Researcher: The target is a tissue metalloprotease inhibitor from Ancylostoma: MRVAIVFIACFAVAHACKCEKKPRPPLEKLLCQSQFVTHAKVTKKRIDGYFIYYDLEHKEVYKPKDRSIPIELFSWREKENCGVPDLEEGKEYLIGGKVTDYGDGDLVISVSRCDLLRNWTDVSGEEKKLLGTFKCENQS

The starting minibinder is: QEEEEEEGEQQQGGRTERQIIELKRIIIMLRQELEELREDGDDEGAEEVEEMLKVLAQELREAIEEAEEEQ

Structure prediction before any mutation:
């Protein structure tokens, strides 16, 4: 247990989630900012330490197309740290967030409240068409 | 420290591996916060998170070295 870990926890509380004070970007921008985008069902939810973990059943992965992503998703457990503690088992979501590749086959996906997160039932038919066709100018 | 048990996970090794995983997760989330602070032009906040990331990177290196020495 390190002093830095305790200091980080105190810092996270002091720096509340700022993206909630700004207008949400439009869907196309969130899609292009995201490193993964999936339509998924949450099958399991658990809290462990500073984090909350979700097991996902991926119904369709819109990004990336050239590699698979893991079923386990994590975030900070607290909303105050931009965490996502409130996904429900059995519910379906449109999720976009970050992919971290450690180079050893250990691929990790994460999400924050600042990322793409929508109840699937709120995703319109026009938005579903966008999910299937979107292009990002700097596709890297 | 017994290398055979967890595949390097006995009392000390197990805590080291858990610390490595935890540090990696914290670093992931703080890098995302740093990106947001920079987009917002919050240079003071970004500098604070950068300093924390430097400390955490050093702790991660130390934890990895400790795990390797136990093998």
């Amino acid at each position: 247990m390190r002093v830095a870990i305790v200091f980080i926890a105190c810092f996270a509380v002091a720096h509340a989630c700022k993206c909630e004070k700004k207008p949400r970007p439009p869907l196309e921008k969130l899609l292009c900012q995201s490193q993964f985008v999936t339509h998924a069902k949450v099958t399991k939810k658990r809290i462990d330490g500073y984090f909350i973990y979700y097991d996902l059943e991926h119904k369709e992965v819109y990004k990336p197309k050239d590699r698979s992503i893991p079923i386990e998703l994590f975030s900070w457990r607290e909303k105050e740290n931009c965490g996502v503690p409130d996904l429900e088992e059995g519910k379906e979501y449109l999720i976009g967030g970050k992919v971290t590749d450690y180079g050893d086959g250990d691929l990790v996906i994460s999400v924050s409240r600042c990322d793409l997160l929508r109840n699937w039932t709120d995703v319109s038919g026009e938005e579903k068409k966008l999910l299937g066709t979107f292009k990002c100018e700097n596709q890297s | 420290q017994e290398e055979e048990e967890e595949e390097g996970e006995q009392q000390q090794g197990g805590r080291t591996e858990r610390q490595i995983i935890e540090l990696k997760r914290i670093i992931i989330m703080l890098r995302q916060e740093l990106e947001e602070l920079r987009e917002d032009g919050d240079d003071e906040g970004a500098e604070e998170v950068e300093e924390m990331l430097k400390v955490l990177a050093q702790e991660l290196r130390e934890a990895i070295e400790e795990a390797e020495e136990e093998q």

Modeller: Every structure and every effect on binding here comes from computation, not experiment.

Researcher: What do E33V and E36Q do in the binder's first helix?

Modeller: The mutant is predicted to bind worse. The original glutamates only graze the target, Glu33 at Phe11 and His15, Glu36 at Cys114. Two negative charges go, but with no reliable model of the new complex, the cause is unclear.

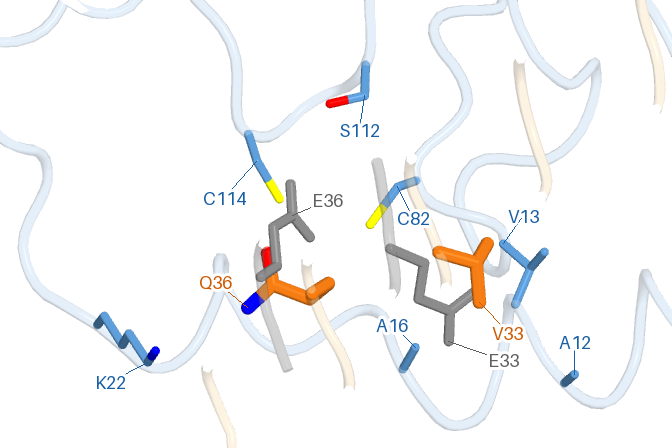
E33V and E36Q near target Ala12, Lys22 and Cys114, with old side chains gray, new ones orange and target residues blue. These views use one predicted model apiece and draw its polar contacts as dashes; only those that persist from model to model count as bonds in the text.

Researcher: And R18Y with M29A, in the same helix?

Modeller: That ranks far worse. Binder Arg18 forms a salt bridge with target Asp48, while Met29 rests against target Phe74 and Trp76. The new placement is uncertain, but tyrosine lacks the charge and alanine the reach, so either loss could matter.

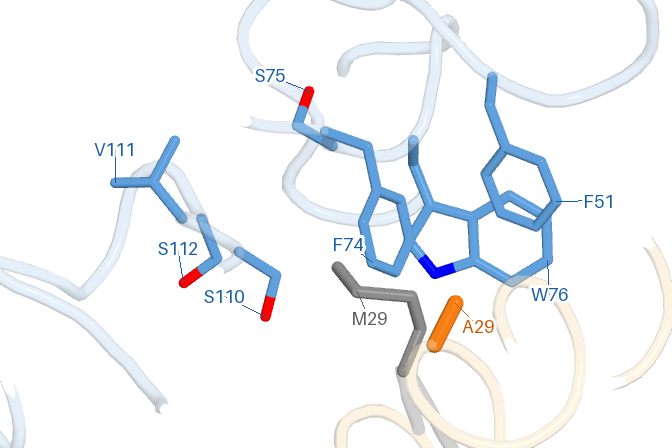
M29A with target Phe51, Phe74 and Trp76.

Researcher: What about R25L and I28K?

Modeller: They are predicted to destabilize the complex greatly, leaving no dependable pose. Binder Arg25 lies against the target's Phe51, Phe74 and Val108, and Ile28 against its Phe74, Thr100 and Val108. Lysine may bring charge into this largely nonpolar patch, though the shorter residue at 25 could also contribute.

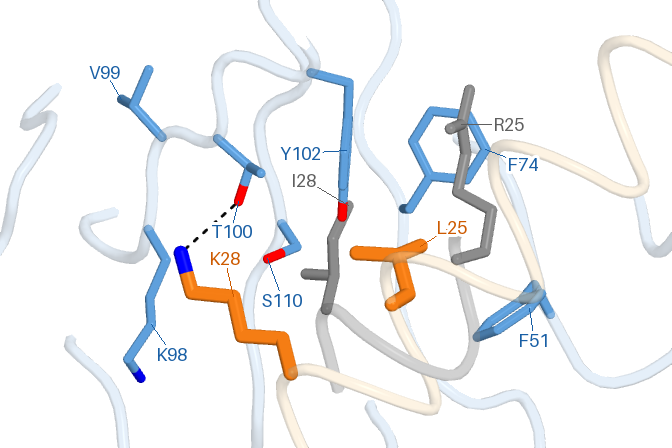
R25L and I28K with target Phe51, Phe74 and Thr100.

Researcher: Suppose I28K comes with R25H instead?

Modeller: By the model, that mutant is far less likely to bind, and its position is again unresolved. Lys28 is common to both mutants, which casts suspicion on it, but both also lose Arg25.

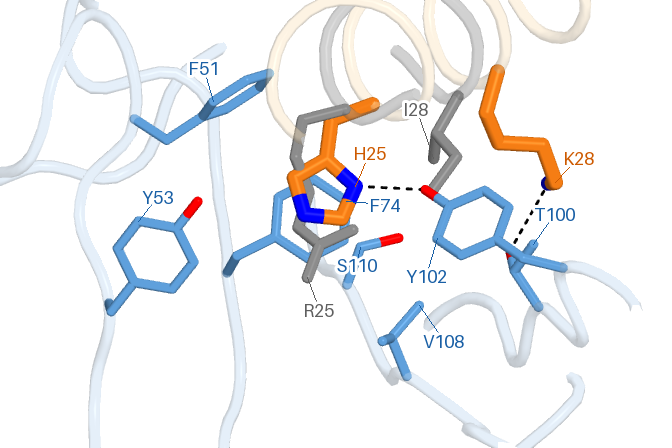
R25H and I28K with target Phe51, Phe74 and Val108.

Researcher: How do R25V and Q32T fare?

Modeller: Predicted binding is much worse. Binder Gln32 normally leans on target Lys98. Both replacements are short and branch near the backbone, so they may reach less far and suit the helix poorly. No credible pose is available to confirm that.

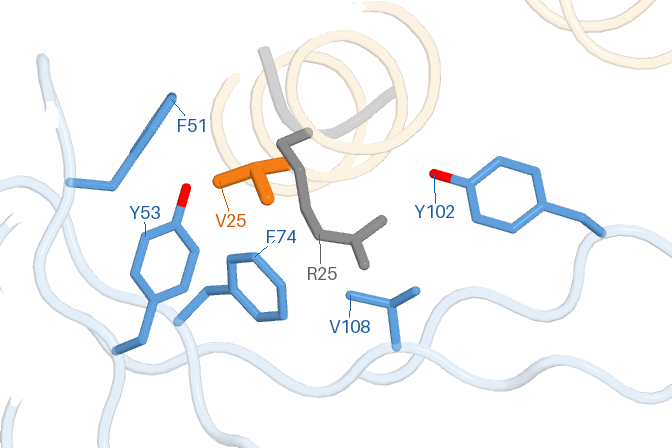
R25V with target Phe51, Phe74 and Val108.

Researcher: And K24H with E59F, one in each helix?

Modeller: The pair ranks far worse, with no settled binding arrangement. Binder Lys24 lies against target Tyr102, and Glu59 just brushes target Ala4. Histidine may be a poor stand-in for lysine's flexible chain along that ring, but the phenylalanine could equally be responsible.

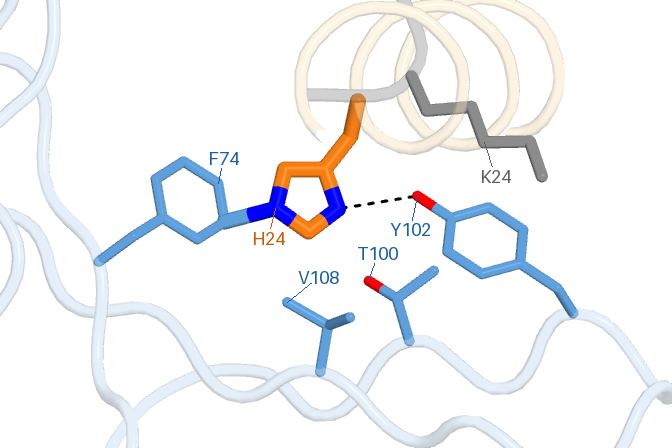
K24H with target Tyr102, Thr100 and Val108.

Researcher: What happens with R25H and Q32Y?

Modeller: The ranking is about unchanged, so the start remains the running best. His25 keeps target Phe51 and Phe74, gives up Val108, and packs and hydrogen-bonds with Tyr53. Tyr32 keeps target Lys98, adds Ser112, and hydrogen-bonds to Ser110 and Asp115. Arg25 is therefore replaceable in this setting, although Tyr32 may be offsetting a cost.

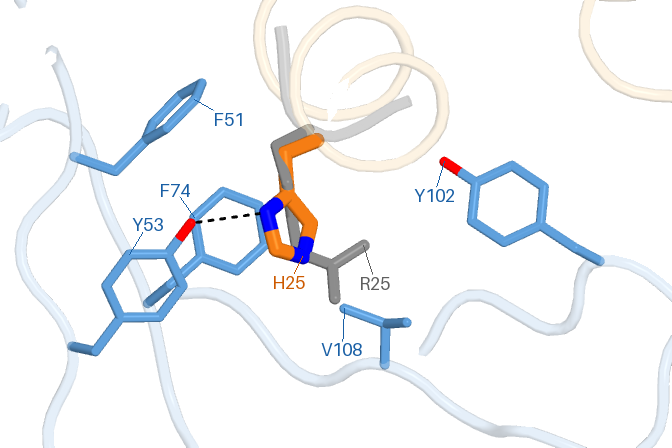
R25H with target Phe51, Tyr53 and Phe74.

Researcher: What about G14E in the first helix and M52K in the second?

Modeller: Predicted binding hardly changes, and neither is kept. Binder position 14 makes no lasting contact either way. Met52 touches Phe7, Ile8 and Phe11 on the target's helix, and Lys52 retains the latter two, plausibly through the hydrocarbon part of its side chain.

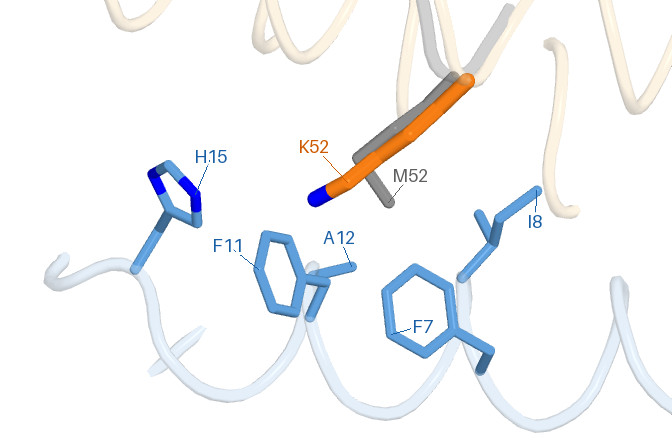
M52K with target Phe7, Ile8 and Phe11.

Researcher: And E59I with E62S, further along the second helix?

Modeller: This mutant is predicted to bind far worse and cannot be placed reliably. Binder Glu59 has only its faint contact with target Ala4, and Glu62 has no steady partner, so the contacts do not explain the drop.

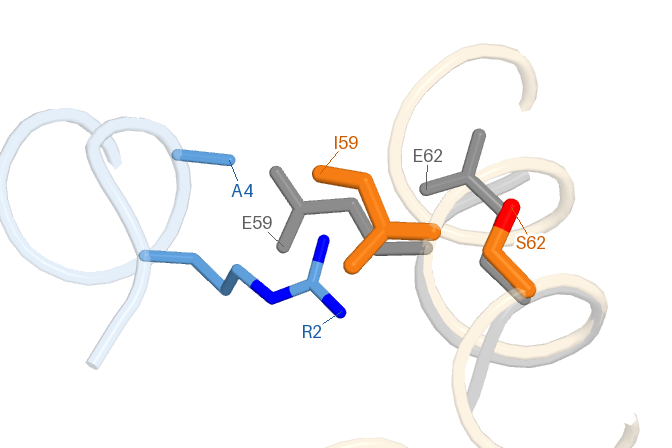
E59I and E62S, overlaid on the earlier design's pose, with target Arg2 and Ala4.

Researcher: How does the model treat K24L with I28Y?

Modeller: It makes binding much less likely and gives no trustworthy pose. Tyrosine may be too bulky for Ile28's place against target Phe74, Thr100 and Val108. Leucine also shortens the side chain facing target Tyr102, and the two effects cannot be separated.

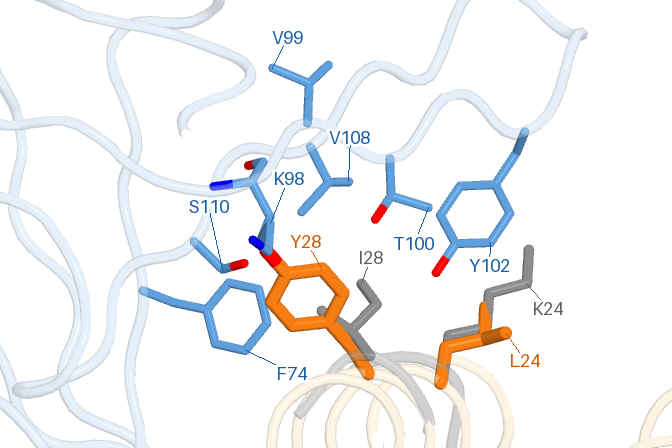
I28Y and K24L, overlaid on the earlier design's pose, with target Phe74, Thr100 and Tyr102.

Researcher: And K24Q with E62F?

Modeller: Strong destabilization is predicted, with the binder's position uncertain. Histidine, leucine and glutamine at 24 all accompany large drops, hinting that lysine's length or charge suits target Tyr102. Each has a companion substitution, however, here one that puts a greasy ring at a position with no stable target contact.

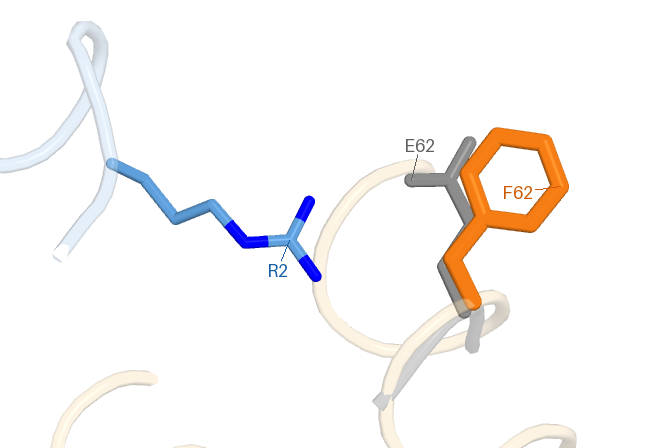
E62F, overlaid on the earlier design's pose, with target Arg2.

Researcher: What do M29F and D40Q do in the first helix?

Modeller: They rank worse. Binder Asp40 pairs with target Lys22, a salt bridge glutamine cannot make. Rigid phenylalanine may also fit against target Phe74 and Trp76 less easily than methionine. Without a firm pose, both ideas remain guesses.

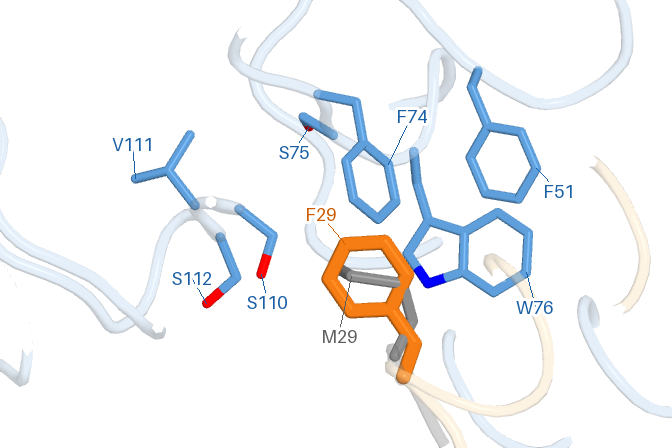
M29F with target Phe74, Ser75 and Trp76.

Researcher: What about R25A and E33L?

Modeller: The mutant is far less likely to bind, by the model, and no clear pose emerges. Alanine removes most of the side chain covering target Phe51, Phe74 and Val108, a likely cost. Leucine replaces a glutamate that scarcely meets the target, so its share is unknown.

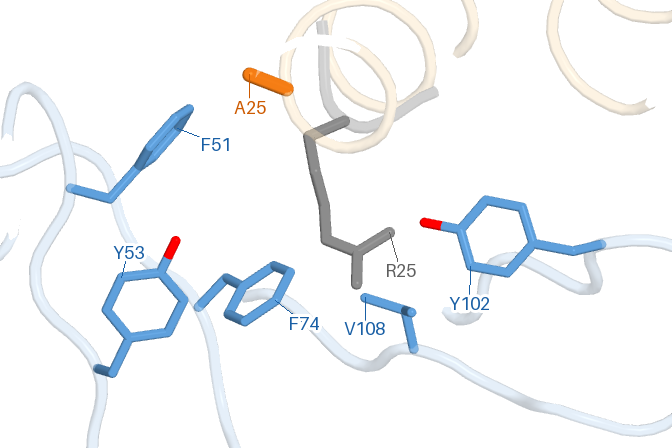
R25A with target Phe51, Phe74 and Val108.

Researcher: And R18S with R25E?

Modeller: It ranks far worse, with no convincing complex. Serine cannot keep the salt bridge to target Asp48, and glutamate puts negative charge beside the target's aromatic rings. Those rings may prefer arginine's or histidine's flat nitrogen-bearing group, though position 25 never changes alone.

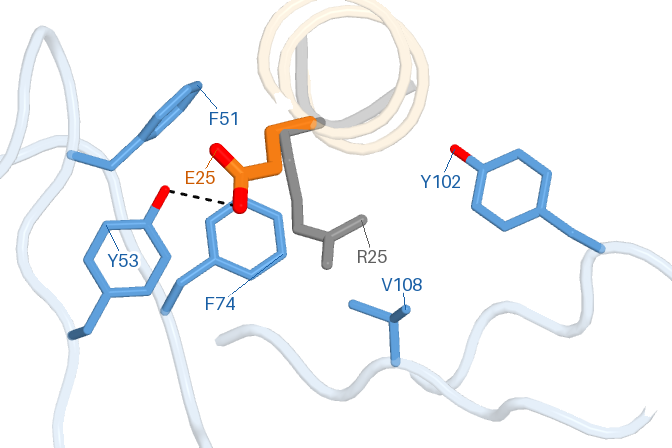
R25E with target Phe51, Tyr53 and Phe74.

Researcher: How do R15E and I26L fare in the first helix?

Modeller: This mutant is predicted to bind better and becomes the running best. Binder position 15 has no steady contact before or after, and Leu26 meets target Phe51 and Trp76 just as isoleucine does. Elsewhere, binder Arg25 gains a salt bridge with target Glu72, and binder Glu59 packs against target Met1. Leucine's shape may seat the helix better, but the charge reversal could contribute too.

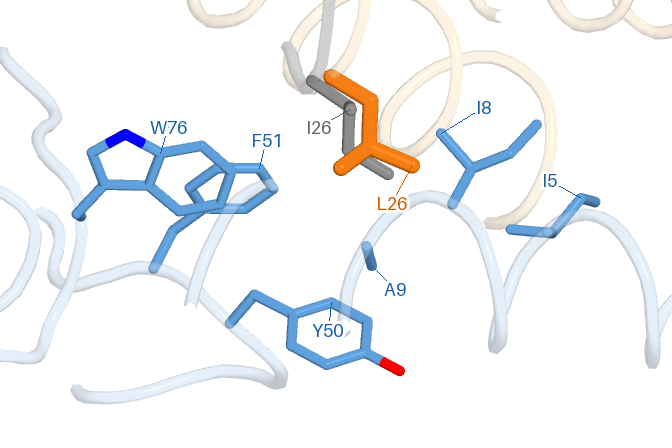
I26L with target Ile5, Phe51 and Trp76.

Researcher: What about adding Q19N and E33N to that design, in the same helix?

Modeller: They are predicted to stabilize the complex, and both carry forward. Binder Gln19 grazes target Arg2 and Ile5, and Asn19 only Arg2. Where Glu33 merely brushes target His15, Asn33 hydrogen-bonds to target Trp76 and the backbone of Asn81. Binder Met29, Leu30 and Gln32 gain contacts with target Ser75, Trp76 and Ser112, respectively, while Arg25's bridge to target Glu72 and Gln32's hydrogen bond to target Ser110 disappear. Asparagine's short amide, which both donates and accepts hydrogen bonds, makes position 33 the likelier source of the gain, though it is not isolated.

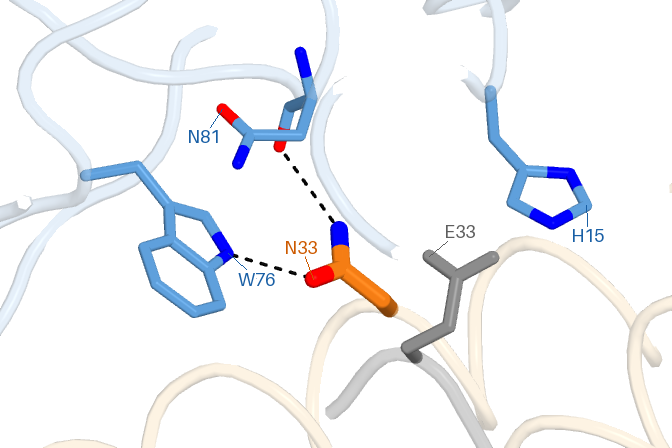
E33N with target His15, Trp76 and Asn81.

Researcher: Which design comes out best overall?

Modeller: The one carrying R15E, Q19N, I26L and E33N, which ranks far better than the start and has a confidently predicted interface: QEEEEEEGEQQQGGETERNIIELKRLIIMLRQNLEELREDGDDEGAEEVEEMLKVLAQELREAIEEAEEEQ

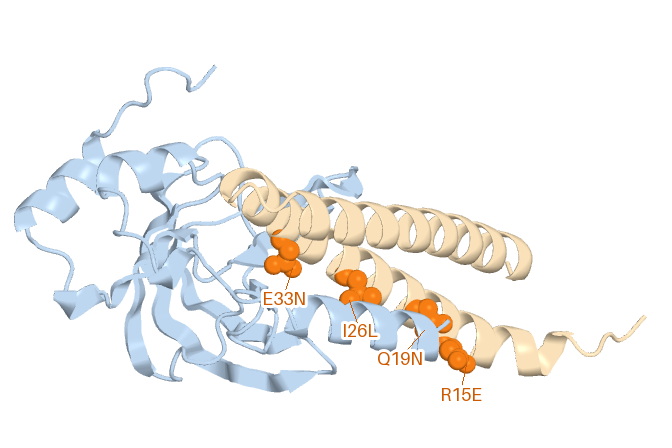
The whole final complex, with the target pale blue, the binder pale orange and side chains that differ from the start as orange spheres.

Researcher: What does this target want from a binder?

Modeller: The predictions favor a helix covering the target's Phe51, Phe74, Trp76 and Val108. On the binder, that means aliphatic Leu26, Ile28 and Leu30, flexible Met29, and arginine at 25, with histidine tolerated alongside Tyr32. Binder Lys24 lies against target Tyr102.

Around this core, they favor polar partners: binder Asn33 for target Trp76 and Asn81, Gln32 for target Ser112 and Asp115, Glu36 for target Ser112, and acidic Glu22 and Asp40 for target Arg2 and Lys22. The second helix contributes less, with Met52 on target Ile8.

Since substitutions come in pairs, the cautions are tentative. The predictions disfavor aliphatic or acidic residues at binder position 25, lysine or tyrosine at 28, alanine or phenylalanine at 29, and replacing Arg18, Lys24 or the glutamates at 59 and 62.